A nanobody against a CULT domain-containing protein

The starting design is a 122-residue nanobody set against a CULT domain-containing protein from a Gammaproteobacteria bacterium. It reaches the target with CDR2, CDR3 and a stretch of framework. All structures and effects on binding described here come from a predictive model, not from measurement.

Target sequence: MADVLDKTTRETLDPKLKDLIEPSDRPRKGYLYCATCEHVIGHVADRIEVMGAHEHAMTNPYGVTHRFACYAEAPGVDVHGGPNAADTWFPGFSWRLAYCEGCGRHMGWVFERATDSFCGLIVSQIRTE

Starting nanobody: QVQLVESGGGLVQPGGSLRLSCAASGFTISKNIMGWYRQAPGKQRELVARFLFRGLADYADSVKGRFTISGDNAKNTVYLQMNSLKPEDTAVYYCNARVKRRGFRFRKEDYWGQGTQVTVSS

In silico complex, binder last:
Amino acid sequence: MADVLDKTTRETLDPKLKDLIEPSDRPRKGYLYCATCEHVIGHVADRIEVMGAHEHAMTNPYGVTHRFACYAEAPGVDVHGGPNAADTWFPGFSWRLAYCEGCGRHMGWVFERATDSFCGLIVSQIRTE
Amino acid sequence: QVQLVESGGGLVQPGGSLRLSCAASGFTISKNIMGWYRQAPGKQRELVARFLFRGLADYADSVKGRFTISGDNAKNTVYLQMNSLKPEDTAVYYCNARVKRRGFRFRKEDYWGQGTQVTVSS
């Protein structure tokens, strides 16, 4: 029937396409997902230590304790509101609330100062795998 | 100033192919989240394909295996290769960029192109 000539990949049709970026079929290991809507939030490779630990348990002024892990990047969250310096758990950092881009669930906080920032992701709001 | 300009839409027969282009200016596509959405008359805008971070991409179930998102960093352009087109793919296709604000990498703003019409009919 039809021979091979008409069934080429894009990469073989046009040499200029060699600079194209294509999605990988690699396993989705290390990704973090919103526990509510499964939106992709981040990746374990971005986990960092802040004040000597990757994970913290901190209590807010209302007596609620949050357990969260720290990340240098969290592409799947969005931040709302202006920075707050009050009641910060990390001296020198202001904070903003961070929400899942997929469903709006509260995911944690972005902590910022002039030269540096990180995200605290609430462990119970994240699924791995 | 951020701009997204789509091109490549048109009329095509069922089973045909089209490649959409989204030329970006004012930011670098490799450092931001890029995607394609579509909106058919009377329907809500829906995700078609989106680059995620670290080499992952999302596709709507209805287009998996038929559509491929790709990019060309040298041209700062994102593509949507659409194969095996069906009448149900008829819609206005929009390029989307979620661009990090300068100096504030956790805050993003959405930008949309003007849209390009894709019509699949005999």

Numbering is sequential along each chain. CDR2 lies across the target's Tyr31 and Val40 to His43, while the framework meets target Leu20 to Pro23. CDR3 covers target Ala72 to Val79 and neighboring strands. Each design mutates the working design, the best nanobody so far.

The first design combines F51D and F53L in CDR2, and the modelled interface deteriorates. Originally, the nanobody's Phe51 touches target Ile21, and its Phe53 lies against target Tyr31, Val40, Gly42 and Pro75. The mutant cannot be placed reliably, perhaps because both nonpolar contacts suffer.

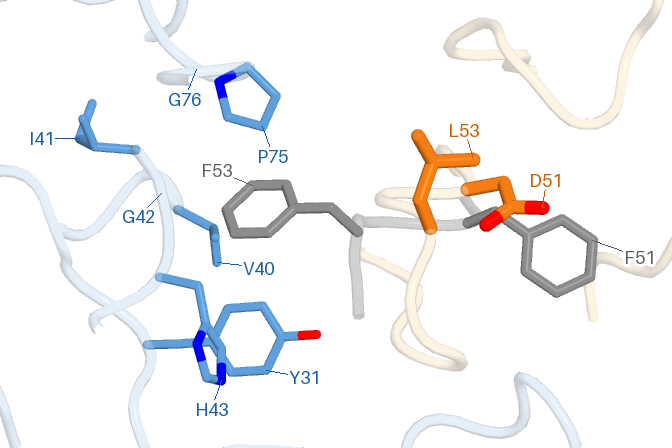
F51D and F53L near target Tyr31, Val40 and Pro75, with old side chains gray, new ones orange and target residues blue. These views use one predicted model apiece and draw its polar contacts as dashes; some don't hold up in repeat predictions, and the text doesn't count them.

With A57I in CDR2 and R105N in CDR3, predicted binding hardly changes. The pose shifts, and isoleucine loses alanine's contact with target Pro23. Asparagine keeps a hydrogen bond to the backbone of target Ala72 but gives up arginine's links to Glu73 and Ser117, which therefore seem dispensable.

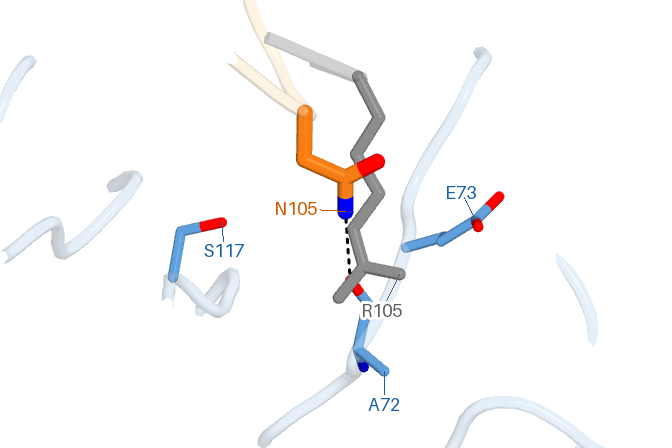
R105N beside target Ala72, Glu73 and Ser117.

F53S with K108Y is less likely to bind, by the model, and has no dependable pose. Serine is too small to replace the ring at 53. Tyrosine lacks the charge that pairs CDR3's Lys108 with target Glu101. Either loss could matter.

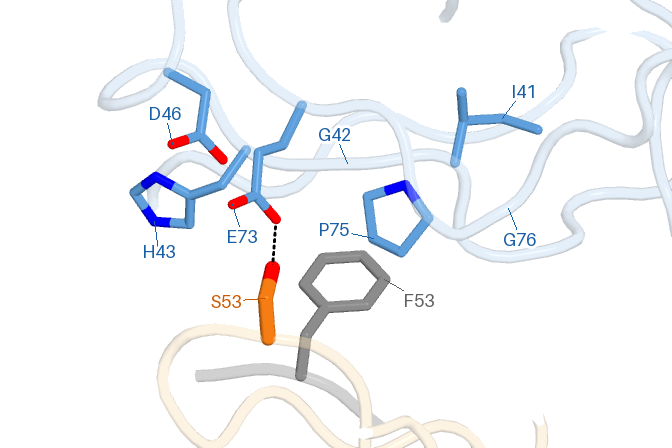
F53S near target Gly42, His43 and Pro75.

Pairing R98H with K108Y also sets the modelled interface back, leaving the placement uncertain. Both original CDR3 residues form salt bridges with target Glu101, and removing their charges together may leave that acid without a partner.

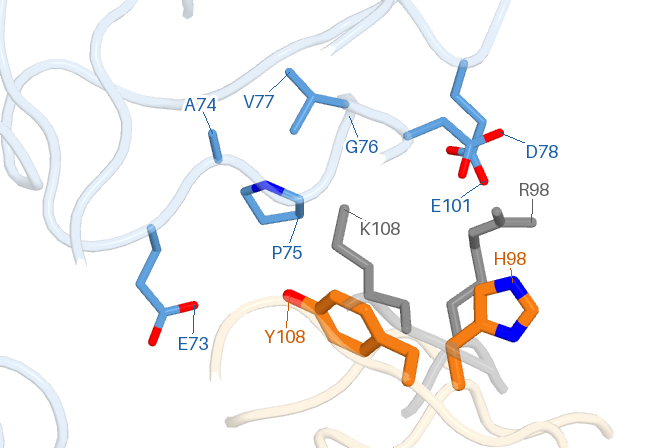
R98H and K108Y near target Pro75, Asp78 and Glu101.

F104R and F106M, both in CDR3, make binding less likely in the model, which finds no convincing arrangement. The nanobody's Phe104 touches target Glu112, while its Phe106 nestles among target Ala74, Val110, Phe118 and Cys119. A flexible methionine may fill that site less well.

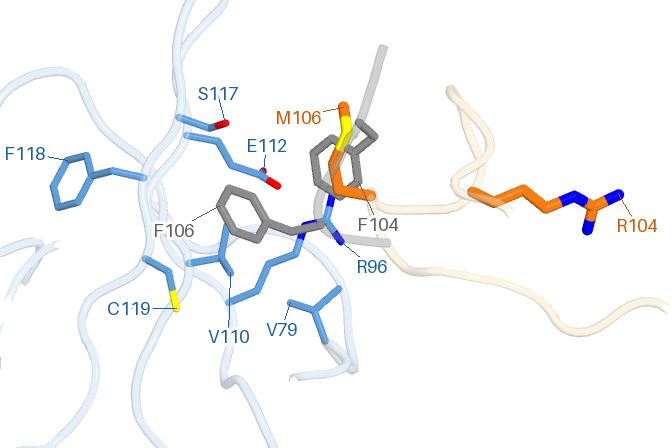
F104R and F106M, laid onto the earlier design's pose, near target Val110, Glu112 and Phe118.

Next come L56G and R105K, and the modelled interface improves. Glycine in CDR2 gives up leucine's packing against target Arg28 and Tyr31, but the nanobody's Leu52 now reaches Tyr31 and its Ile29 reaches target Ile21. Lysine retains the hydrogen bonds to the backbone of target Ala72 and Ser117. Glycine may let the loop settle more comfortably. Both mutations enter the working design.

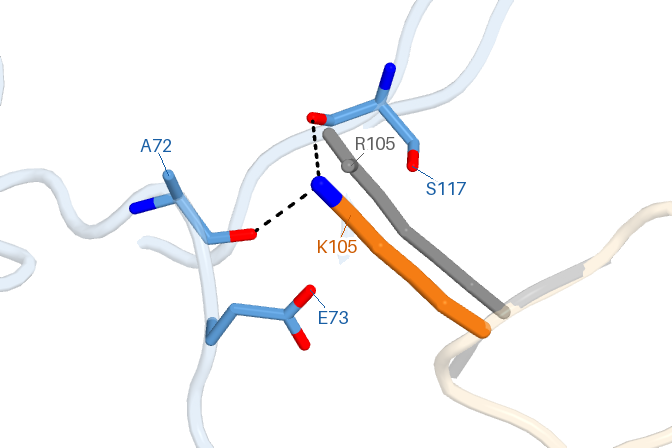
R105K beside target Ala72, Glu73 and Ser117.

G56Y with R98H lowers the predicted chance of binding, and no clear pose emerges. Tyrosine adds bulk where glycine only grazes the target, and histidine is a poor substitute for an arginine now bridging target Asp78 and Glu101.

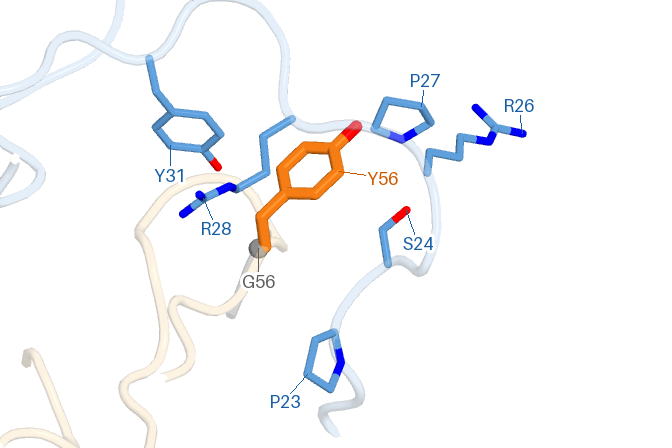
G56Y near target Pro23, Ser24, Arg28 and Tyr31.

When F53R accompanies G56Y, the modelled interface deteriorates sharply. The model cannot settle on a placement. Arginine puts a charge where a ring sat between target Tyr31 and Pro75, and tyrosine may again crowd the loop.

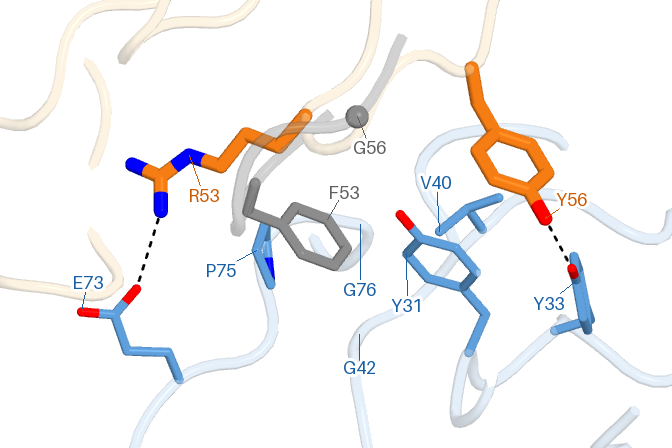
F53R and G56Y near target Tyr31, Val40 and Pro75.

A design carrying F53L and F104G is less likely to bind, by the model. Leucine keeps the backbone hydrogen bond to target Tyr31 and touches Pro75, but loses the ring's packing along target Val40 to His43. Glycine at 104 abandons target Arg96, Val110 and Glu112. Less buried surface plausibly explains the decline.

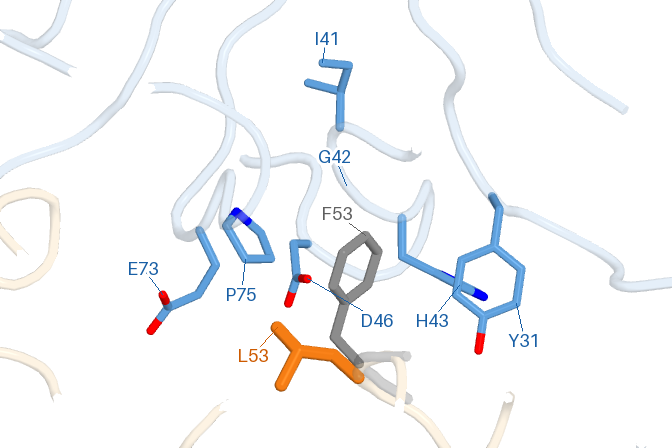
F53L near target Tyr31, His43 and Pro75.

F53L together with G56V makes the modelled interface far worse, with no trustworthy pose. The drop exceeds that with F53L and F104G, suggesting that branched valine fits poorly at 56, where glycine allows unusual backbone angles.

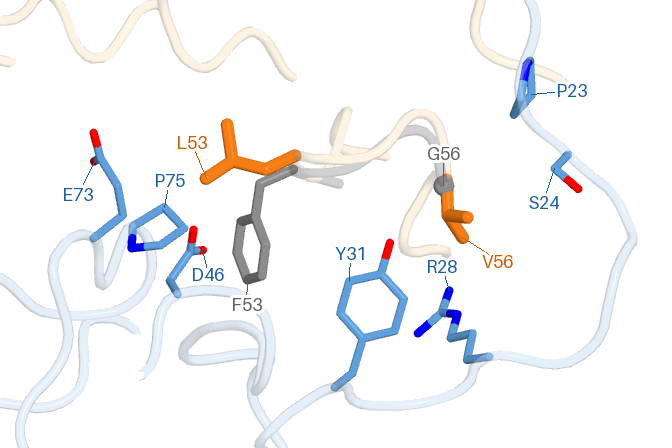
F53L and G56V near target Ser24, Tyr31 and Pro75.

R98K and K105R leave the model's verdict about the same. Lysine at 98 still touches target Glu101, though without the salt bridges, and arginine at 105 keeps the bonds to the backbone of target Ala72 and Ser117. This hints that the earlier gain owed more to L56G than to R105K.

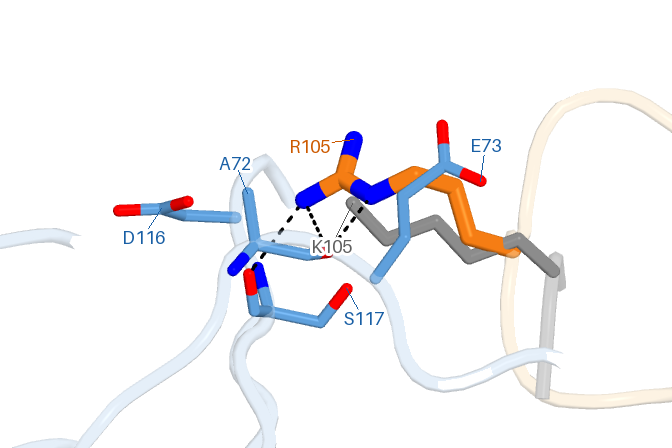
K105R beside target Ala72, Glu73 and Ser117.

For F51D with F106Y, the modelled interface is likewise no better or worse. Aspartate loses target Ile21 and Pro23. Tyrosine keeps target Ala74, Val110 and Cys119, trading Phe118 for contacts with Val77 and Val79. The site apparently accepts either ring, and F53L becomes the likelier cause of the first design's decline.

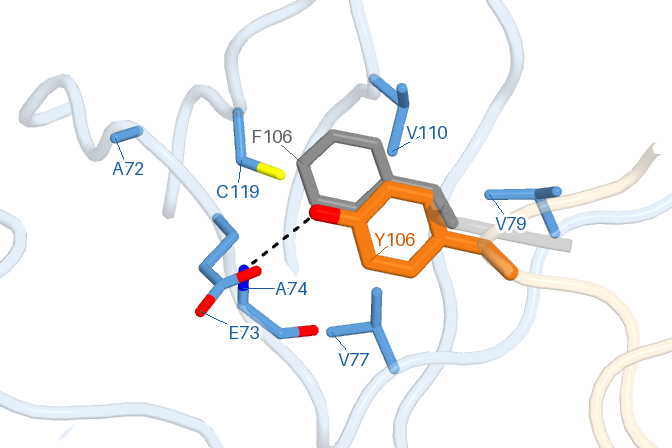
F106Y among target Ala74, Val77, Val79 and Val110.

Combining F104L and K108Y makes little predicted difference. Leucine has no lasting contact, so the ring at 104 seems optional. Tyrosine rests against target Pro75 without lysine's salt bridge or hydrogen bonds, while the nanobody's Arg98 gains a bond to that proline's backbone. The earlier setbacks with K108Y may thus depend on its partners.

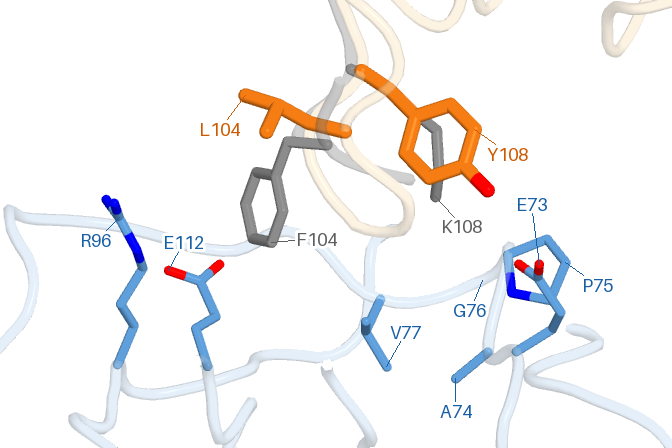
F104L and K108Y near target Pro75, Arg96 and Glu112.

R107D and K108F in CDR3 give a design more likely to bind, by the model. Arginine at 107 sat near the like charge of target Arg96, whereas aspartate forms a salt bridge with it. Phenylalanine lies against target Pro75. The pose shifts, and backbone bonding to target Tyr31 passes from the nanobody's Phe53 to its Arg54 and Gly55. The charge reversal is an appealing explanation, though it is not tested alone. Both mutations are carried forward.

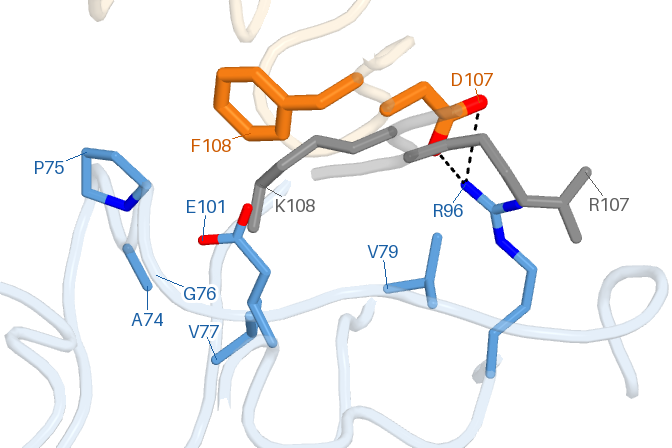
R107D and K108F near target Pro75, Val79 and Arg96.

With S30T in CDR1 and A57F, the modelled interface holds level despite a shift in pose. Neither residue at 30 engages the target consistently, and the new ring merely brushes target Pro27, so both positions look peripheral.

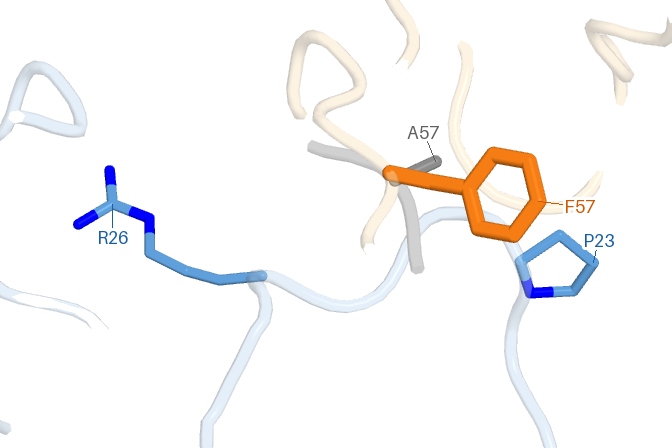
A57F near target Pro23 and Arg26.

S30M with G55Y is much less likely to bind, by the model, and its position on the target is unresolved. Since residue 30 made no regular contact, suspicion falls on 55. A bulky ring there may disturb the backbone bond from glycine to target Tyr31.

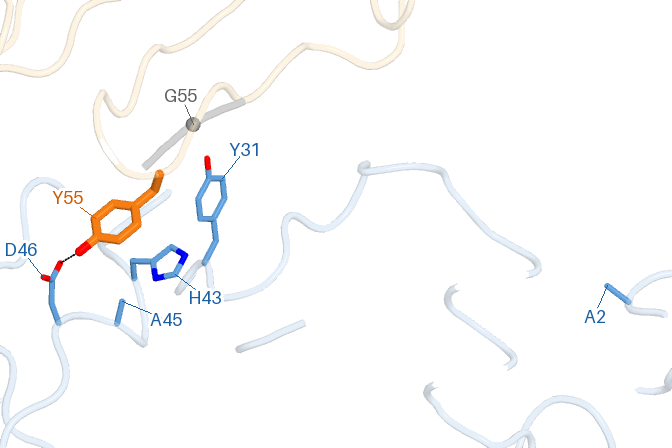
G55Y near target Tyr31, His43 and Asp46.

On introducing F53Y and, in CDR3, D110N, the modelled interface improves. Tyrosine preserves the ring's packing and adds hydrogen bonds to target Asp46 and the backbone of His43. Asparagine removes a negative charge close to target Glu101. Either or both could help, and both join the working design.

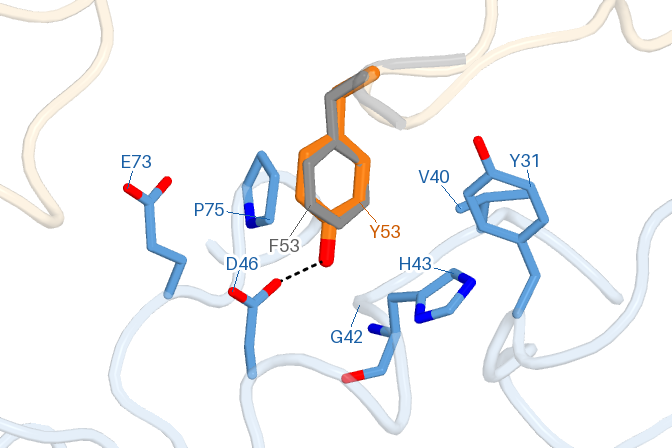
F53Y among target Tyr31, His43, Asp46 and Pro75.

F106L and D107F reduce the predicted likelihood of binding. Leucine loses the ring's contacts with target Ala72, Ala74 and Cys119. Phenylalanine at 107 touches target Val79, Arg96 and Val110 but forfeits the salt bridge, and the nanobody's Lys105 loses its hydrogen bonds. The added nonpolar contact seems not to cover these losses.

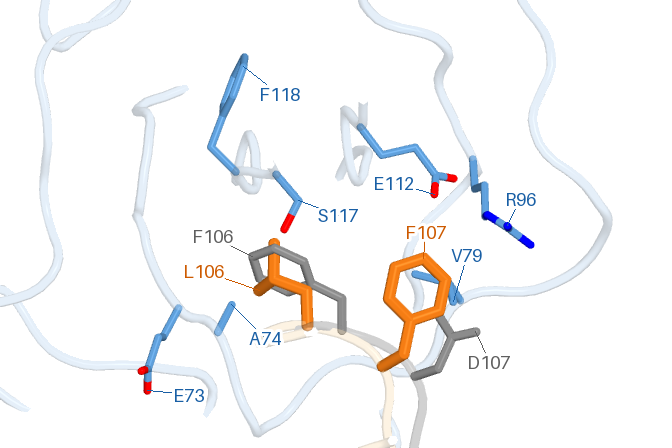
F106L and D107F near target Ala74, Val79, Arg96 and Phe118.

The best design overall carries F53Y, L56G, R105K, R107D, K108F and D110N. By the model, it is far more likely to bind than the start, and its interface is confidently predicted.

Final nanobody: QVQLVESGGGLVQPGGSLRLSCAASGFTISKNIMGWYRQAPGKQRELVARFLYRGGADYADSVKGRFTISGDNAKNTVYLQMNSLKPEDTAVYYCNARVKRRGFKFDFENYWGQGTQVTVSS

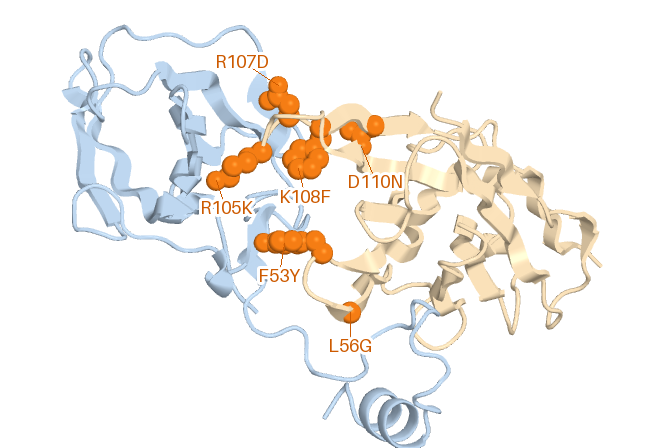
The final complex, with the target pale blue, the nanobody pale orange and side chains that differ from the start as orange spheres.

The predictions favor aromatic rings at two nanobody positions, although every mutation was assessed in a pair. At 53, between target Tyr31 and Pro75, the best design uses tyrosine, which also reaches Asp46. At 106, beside target Ala74, Val110 and Cys119, either phenylalanine or tyrosine serves. Around these anchors, the predictions favor glycine at 55 and 56, arginine or lysine at 98 and 105, and aspartate at 107 facing target Arg96. A ring at 108 can rest on target Pro75, and a neutral residue at 110 suits nearby Glu101. The changes to avoid appear to be loss of either anchoring ring, bulk at 55 or 56, histidine at 98, and like charges facing across the interface.